The target is the toxin HicA from an Actinomycetes bacterium.

Target sequence: MKKIEKSLRNLRNNPENAQFAELLAVCVYFFGKPHRHGGSHIVFRTGLLEDPRIVIQARGKSAMGYQVRQLLMLIDKMERDSSHD

Starting nanobody, numbered sequentially along the chain: QVQLVESGGGLVQAGDSLRLSCAASGRTLRFRDVGWFRQALGKEREFVAVISPAGGYTYYTDSVKGRFTISRDNAKNTVYLQMNSLKPEDTAVYYCARSRRLPIDLGGFEENVDYWGQGTQVTVSS

Co-folded model of the target and the binder:
């Protein structure tokens, strides 16, 4: 729990230099086990109608910055959905 | 309106098991940490267990480790507390609680609860 909170803070502070391990950990925290796992691509089902999946992949040890930004936008959407349930 | 409803409490003997359920309407548990607290008569409410949104991370207070298991079924919007090897000191009202969004550390969970259930009584006789 504490490690995931730190990882999410790191992703928000510097999405362009994020570690892939941290991006992966936050995705697993919110979405669970990947729906597909093969090759270099890891796929999660989000449970959001407009954005039903997110795909991430490593570039060495680094996350791709646009995927980090995509995750952060999904988190914002999840917060809005939960507030209106 | 968000409603959390606990069920499964009752009177049992030491060594027995009970399974508590916390059901919520709509998607109120979705993407949230959910936990159980308990309050014995004359004592402060205490943390029991918490589970992450996808179910992969769990934490327990020391006095219940190995005896209690928290789980969730997101399709049913329900969280469970399996309580095995019950002891008289487990006697309390058990409350389901939903955290605000975003991961929190264990020390901050209670301060970040946005909805509490009404509670279900568990009584363990010797």
């Amino acid at each position: 729990m504490k490690k995931i909170e730190k990882s999410l803070r790191n992703l928000r502070n510097n999405p362009e230099n994020a570690q892939f391990a941290e991006l992966l950990a936050v995705c697993v925290y919110f979405f669970g086990k990947p729906h597909r796992h093969g090759g270099s691509h890891i796929v999660f089902r989000t449970g959001l109608l407009e954005d039903p999946r997110i795909v991430i992949q490593a570039r060495g040890k680094s996350a791709m910055g646009y995927q980090v930004r995509q995750l952060l936008m999904l988190i914002d959407k999840m917060e809005r959905d939960s507030s209106h349930d | 309106q968000v409603q959390l409803v606990e069920s499964g409490g009752g009177l049992v003997q030491a060594g027995d098991s009970l399974r508590l359920s916390c059901a919520a309407s709509g998607r109120t548990l979705r993407f949230r940490d959910v936990g159980w607290f308990r309050q014995a008569l004359g004592k402060e409410r205490e943390f029991v267990a918490v589970i992450s949104p996808a179910g992969g991370y769990t934490y327990y207070t020391d006095s219940v480790k190995g005896r209690f298991t928290i789980s969730r079924d997101n399709a049913k919007n329900t969280v469970y507390l399996q309580m095995n090897s019950l002891k008289p000191e487990d006697t309390a009202v058990y409350y389901c609680a939903r955290s605000r969004r975003l991961p929190i550390d264990l020390g901050g969970f209670e301060e970040n609860v946005d909805y509490w259930g009404q509670g279900t009584q568990v009584t363990v006789s010797s």

All structures and binding outcomes here are computed predictions, not measurements.

Under F31M, P53I and A54V together, the interface with the target is predicted to become much weaker. In the starting binder, F31 of CDR1 rests against target L48 and M78, while P53 and A54 of CDR2 meet target Y29 and target F31, respectively. The mutant cannot be placed reliably on the target, so no single edit can be blamed. The starting design remains the current lead.

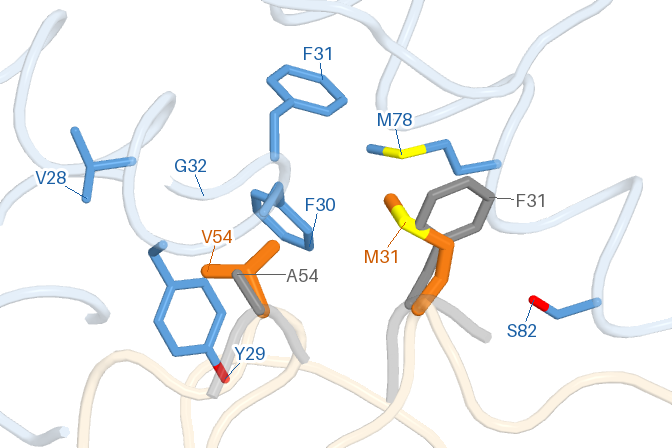
F31M and A54V laid onto the starting pose near target Y29, F31 and M78, with old side chains gray, new ones orange and target residues blue. Dashes in these pictures mark polar contacts in a single prediction; the text follows the consensus of the predictions, so the two can differ.

The binder is altered by A54G, G56D and P103I, and its predicted grip is thereby tightened. In CDR2, G54 trades alanine's contact with target F31 for backbone-to-backbone hydrogen bonds with target Y29 and F30, perhaps because losing the methyl group lets the chains approach. Position 56, previously without a steady partner, now meets target V28 and K33 and hydrogen-bonds to the latter's backbone. In CDR3, I103 only grazes target Y29, whereas proline lay against target I4, E5, L8 and Y29. Binder R30 also loses its hydrogen bond to target S82, and binder D105 its contact with target K2. The CDR2 gains plausibly outweigh these losses, though the edits are not separated. All three are carried forward.

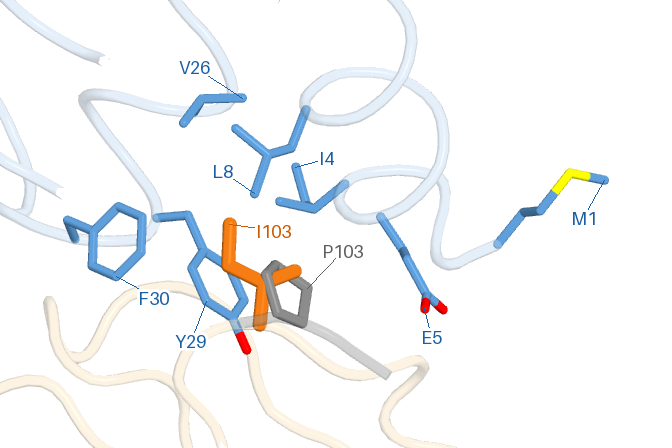
P103I beside target I4, E5, L8 and Y29.

P53M seems to hurt predicted binding badly. Proline in the current lead touches both Y29 and F30 of the target, and methionine keeps only F30. Proline also restricts its own backbone, so it may shape the CDR2 turn that presents G54, a job a long, flexible side chain cannot do. P53 stays.

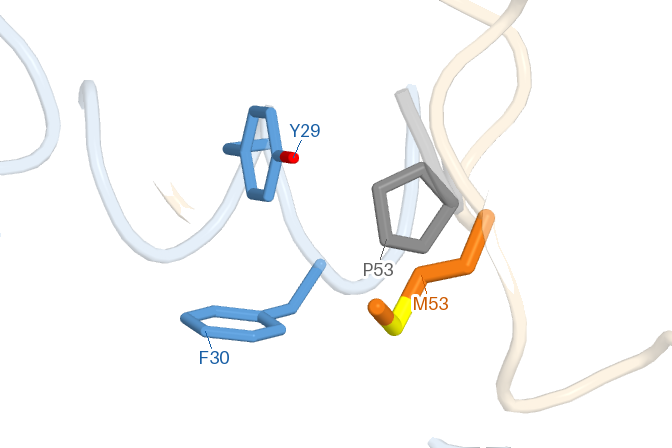
P53M beside target Y29 and F30.

The combination of F31Y, R32S and P53L is worth a look, because it severely impairs modelled binding. It alters the binder's ring against target L48 and M78, removes the arginine that hydrogen-bonds to target S82, and replaces the proline against target Y29 and F30. No dependable arrangement of the complex emerges. Losing proline is a reasonable suspect after P53M, but the CDR1 edits may contribute, and none is kept.

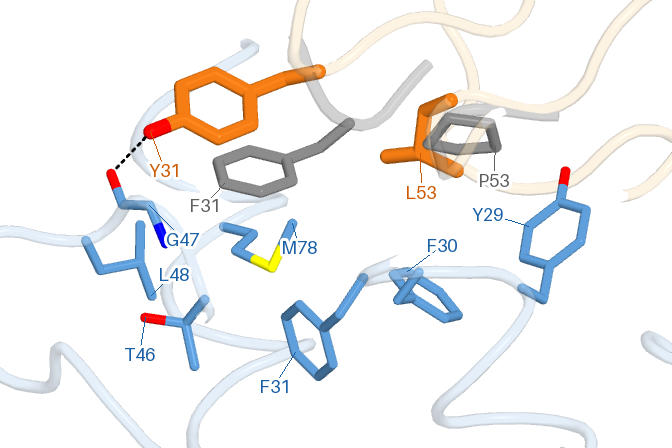
F31Y and P53L with target Y29, F30, L48 and M78.

The computed grip of the mutant carrying I103L and L106F neither tightens nor loosens appreciably. Both of the old CDR3 residues make only glancing contact with target Y29. Afterwards, the backbone of L103 hydrogen-bonds to that tyrosine and the F106 ring lies against it. These closer contacts do not explain the lack of a gain, and the current lead is unchanged.

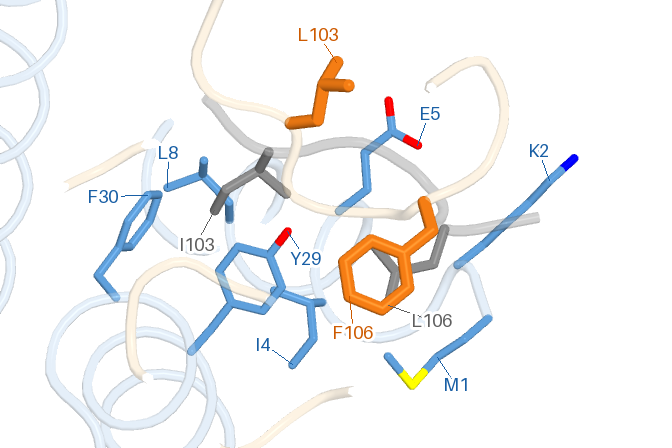
I103L and L106F near target M1, I4, E5 and Y29.

Introduced into the current lead, D56Y and L102F produce essentially no net change in predicted binding. Tyrosine at 56 keeps the contact with target V28 but gives up aspartate's interactions with target K33. In CDR3, L102 sits against target F30, M78 and E79, and phenylalanine exchanges M78 for I75. This largely nonpolar patch may accept either side chain, although opposing effects of the edits could also cancel. Neither is adopted.

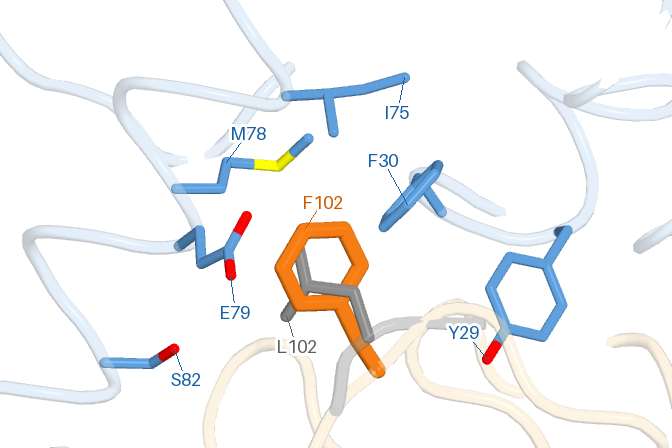
L102F among target F30, I75, M78 and E79.

Under G54K, the interface is expected to become far weaker. Glycine here hydrogen-bonds to the main chain of target Y29 and F30, while the lysine mutant finds no trustworthy placement. Such a close approach of backbones probably leaves little room for a side chain, which fits the absence of those bonds with the original alanine. G54 is retained.

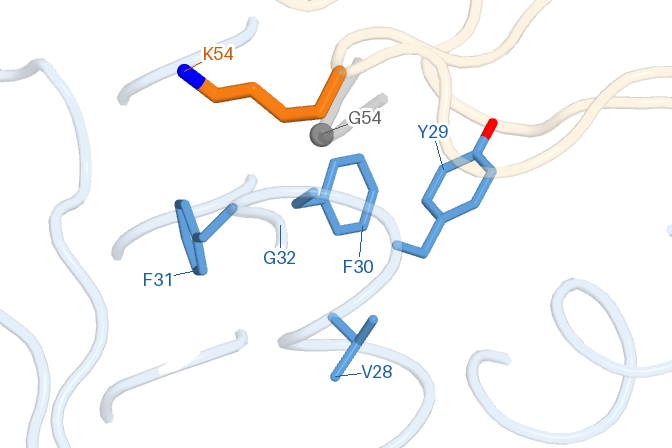
G54K beside the target stretch from V28 to G32.

The binder is altered by F31S, which loosens its modelled grip. Serine still touches target M78 and adds a hydrogen bond to target S82, but the contact with target L48 is gone. A small polar group is apparently a poor exchange for a ring that spans both hydrophobic side chains, and the edit is dropped.

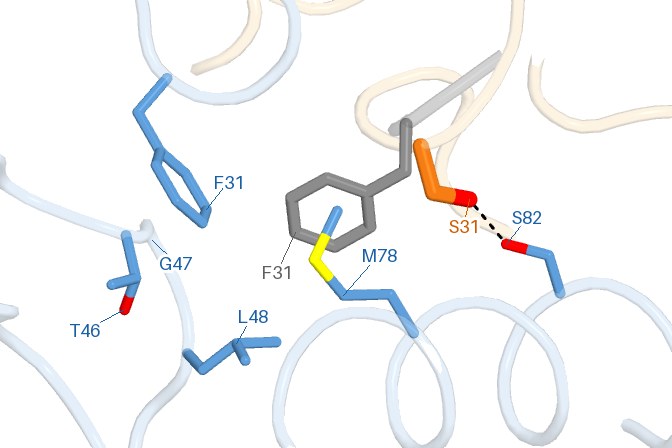
F31S with target L48, M78 and S82.

I104L seems to help predicted binding. Isoleucine at this CDR3 position only brushes target E5 and Y29, whereas leucine settles against target M1. The residues are isomers, so the gain likely reflects shape: moving the branch one carbon farther from the backbone may give a better fit to the methionine. This mutant becomes the current lead.

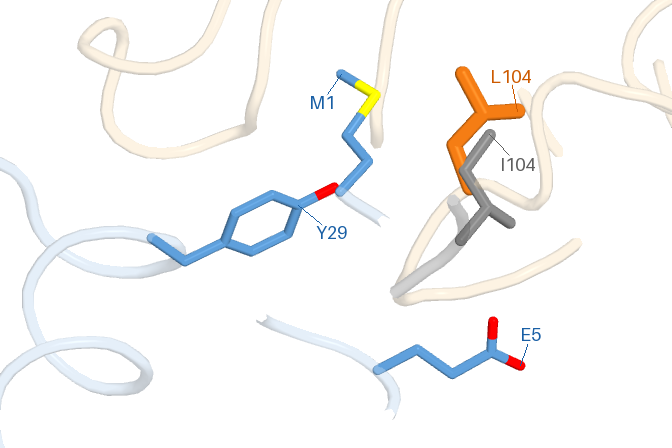
I104L near target M1, E5 and Y29.

The pairing of R27T with Y57S merits a look, because it greatly impairs computed binding. In CDR1, R27 forms a salt bridge with target D81 and a hydrogen bond to the backbone of target G47; threonine merely skims target D85. In CDR2, Y57 covers target I4, V28 and Y29, while serine scarcely reaches Y29. A salt bridge that the current lead makes between binder D56 and target K33 also disappears. Shortening these side chains appears to strip contacts from separate parts of the site, and both edits are discarded.

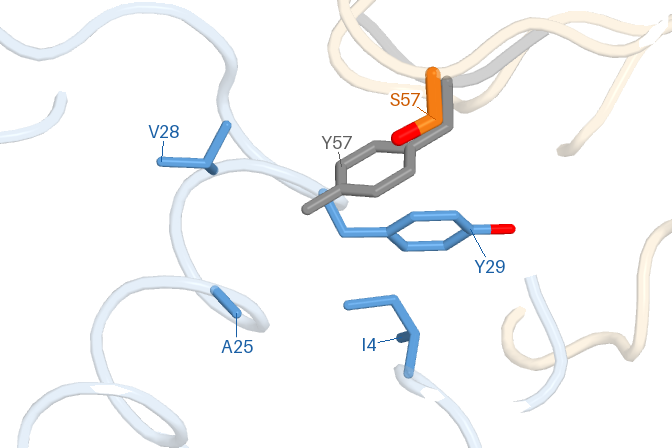
Y57S with target I4, A25, V28 and Y29.

The predicted grip of the D105N mutant loosens. This CDR3 aspartate has no persistent partner in the current lead, and asparagine makes only faint contact with target E5. Removing a negative charge that lay near E5 in the starting design might seem helpful, and the contacts do not explain the loss. D105 stays.

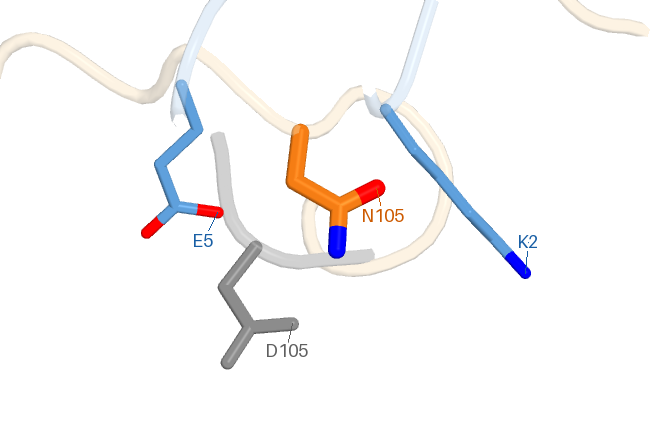
D105N near target K2 and E5.

Introduced together into the current lead, R27T and D105N produce a loss in modelled binding. T27 gives up arginine's bonds to target G47 and D81 for a light touch on D85, and N105 again grazes target E5. Binder R32 also loses its hydrogen bond to target S82. Little seems to replace these polar links, and the pair is set aside.

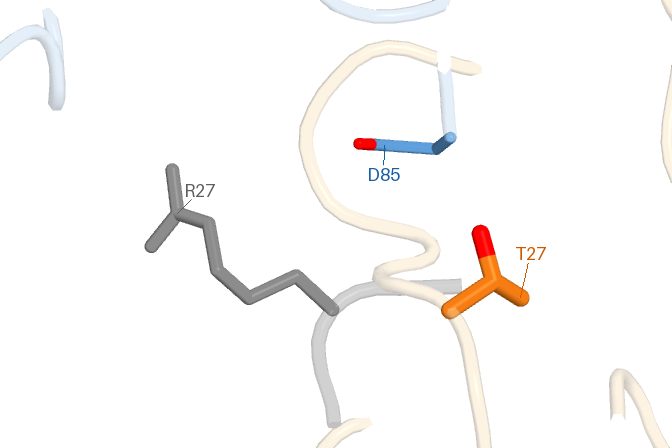
R27T near target D85, with the old binder laid onto the new pose.

Under F31Y alone, the interface is predicted to become weaker. The binder's phenylalanine lies against target G47, L48 and M78. Tyrosine keeps L48 and M78, loses G47 and hydrogen-bonds to the backbone of target T46, while binder D56 gains close contact with target K33. A hydroxyl must shed water to enter an interface, and in this pose the new bond may not repay that cost. The current lead stands.

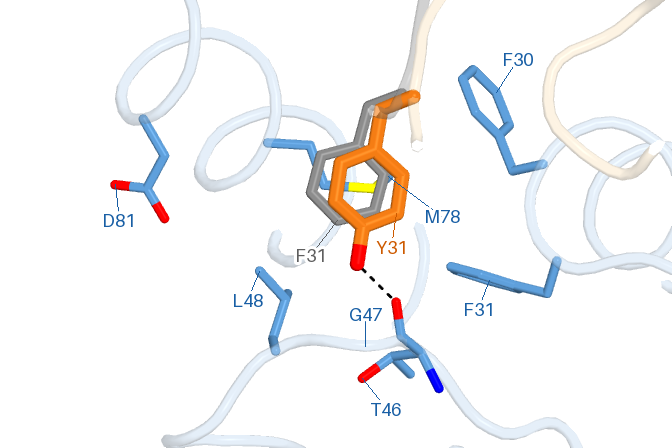
F31Y among target T46, G47, L48 and M78.

The binder is altered by R27T alone, and its expected grip is thereby loosened. Threonine has no lasting contact with the target, being too short and lacking the charge to reproduce arginine's links to target G47 and D81. Binder R30 picks up contact with G47, apparently without making up the difference. This isolates the value of R27, which is kept.

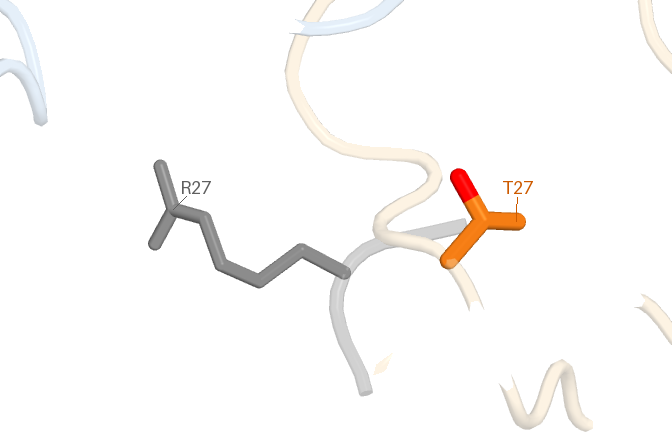
R27T, with the old binder laid onto the new pose and no target residue near enough to draw.

R27T, S52T and D105N together seem to hurt predicted binding severely. T27 again lacks arginine's bonds and only brushes target S82. In CDR2, T52 touches target Y29 as serine did, and N105 in CDR3 now meets target K2. Binder D56 rests against target K33 but loses the salt bridge to it. Threonine's extra methyl group at 52 may disturb CDR2, since the loss is larger than with R27T and D105N only, but S52T is not tested by itself. None of these edits is kept.

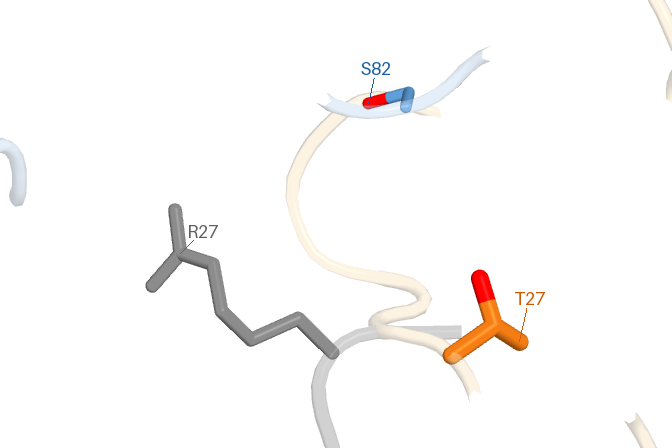
R27T near target S82, with the old binder laid onto the new pose.

The pairing of F31Y with L106T is worth a look, because it improves predicted binding. Where phenylalanine touched target G47, L48 and M78, Y31 now hydrogen-bonds to the backbones of both T46 and G47 and nestles against T46, L48, M78 and D81. In CDR3, T106 gives up leucine's contact with target M1 and finds no steady replacement. More of the binder engages around CDR1: framework S25 hydrogen-bonds to target D85, R27 lies closely against target D81, and T28 meets target H84.

Since F31Y alone is unfavorable, L106T makes the difference in this background, though its effect without tyrosine is unknown. Releasing the CDR3 contact may let the binder settle so that the tyrosine's hydrogen bonding is better satisfied. Both edits are carried forward.

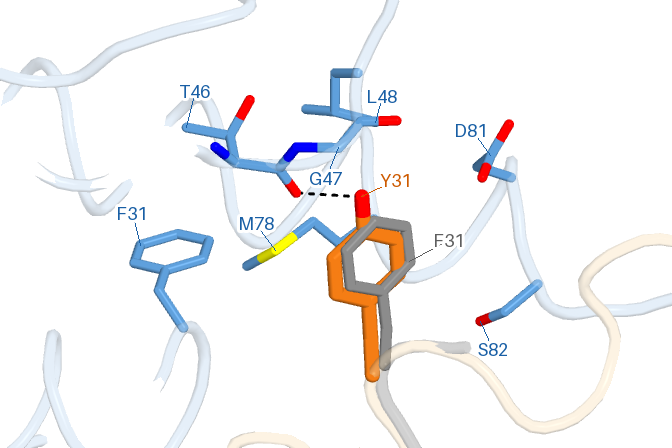
F31Y among target T46, G47, L48, M78 and D81.

This mutant is the best design overall, carrying F31Y, A54G, G56D, P103I, I104L and L106T. It is predicted to bind far better than the starting nanobody, with moderate confidence in the modelled interface.

Final sequence: QVQLVESGGGLVQAGDSLRLSCAASGRTLRYRDVGWFRQALGKEREFVAVISPGGDYTYYTDSVKGRFTISRDNAKNTVYLQMNSLKPEDTAVYYCARSRRLILDTGGFEENVDYWGQGTQVTVSS

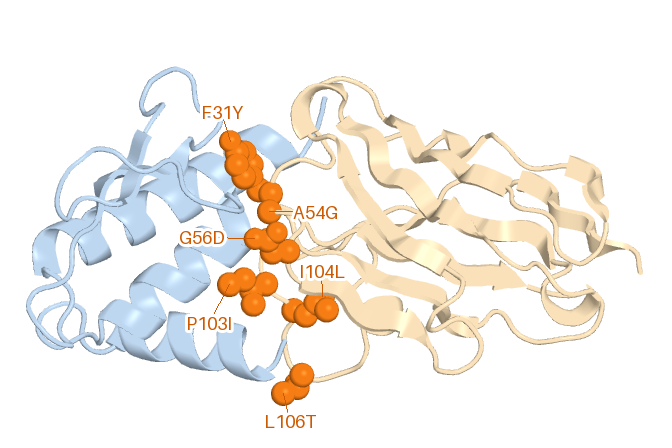
The whole final complex, with the target pale blue, the binder pale orange and side chains that differ from the start as orange spheres.

Against this target, the predictions favor a binder that closely surrounds the helix bearing target Y29 and F30. CDR2 does so with a small serine at 52, proline at 53, glycine at 54 for backbone hydrogen bonds, and an aromatic ring at 57, while binder D33 hydrogen-bonds to target Y29. Aspartate at 56 pairs with target K33, though it may be replaceable. CDR3 supplies hydrophobic side chains at 102 to 104, with some apparent latitude at 102 and 103 and leucine preferred to isoleucine at 104. In the final model, L102 covers target F30, I75, M78 and E79, and I103 lies against target I4, E5, L8, Y29 and F30, although L104 no longer shows a steady contact.

At the target's T46 to L48 loop and C-terminal helix, the predictions favor a long, positive side chain at binder position 27 to reach target D81, accompanied in the final model by binder R32 against target E79 and S82. Position 31 needs an aromatic ring, with tyrosine preferred only alongside T106. They disfavor replacing P53, putting a long side chain at 54, shrinking 27 or 31 (and probably 57), and neutralizing D105, even though that aspartate has no steady partner on the target.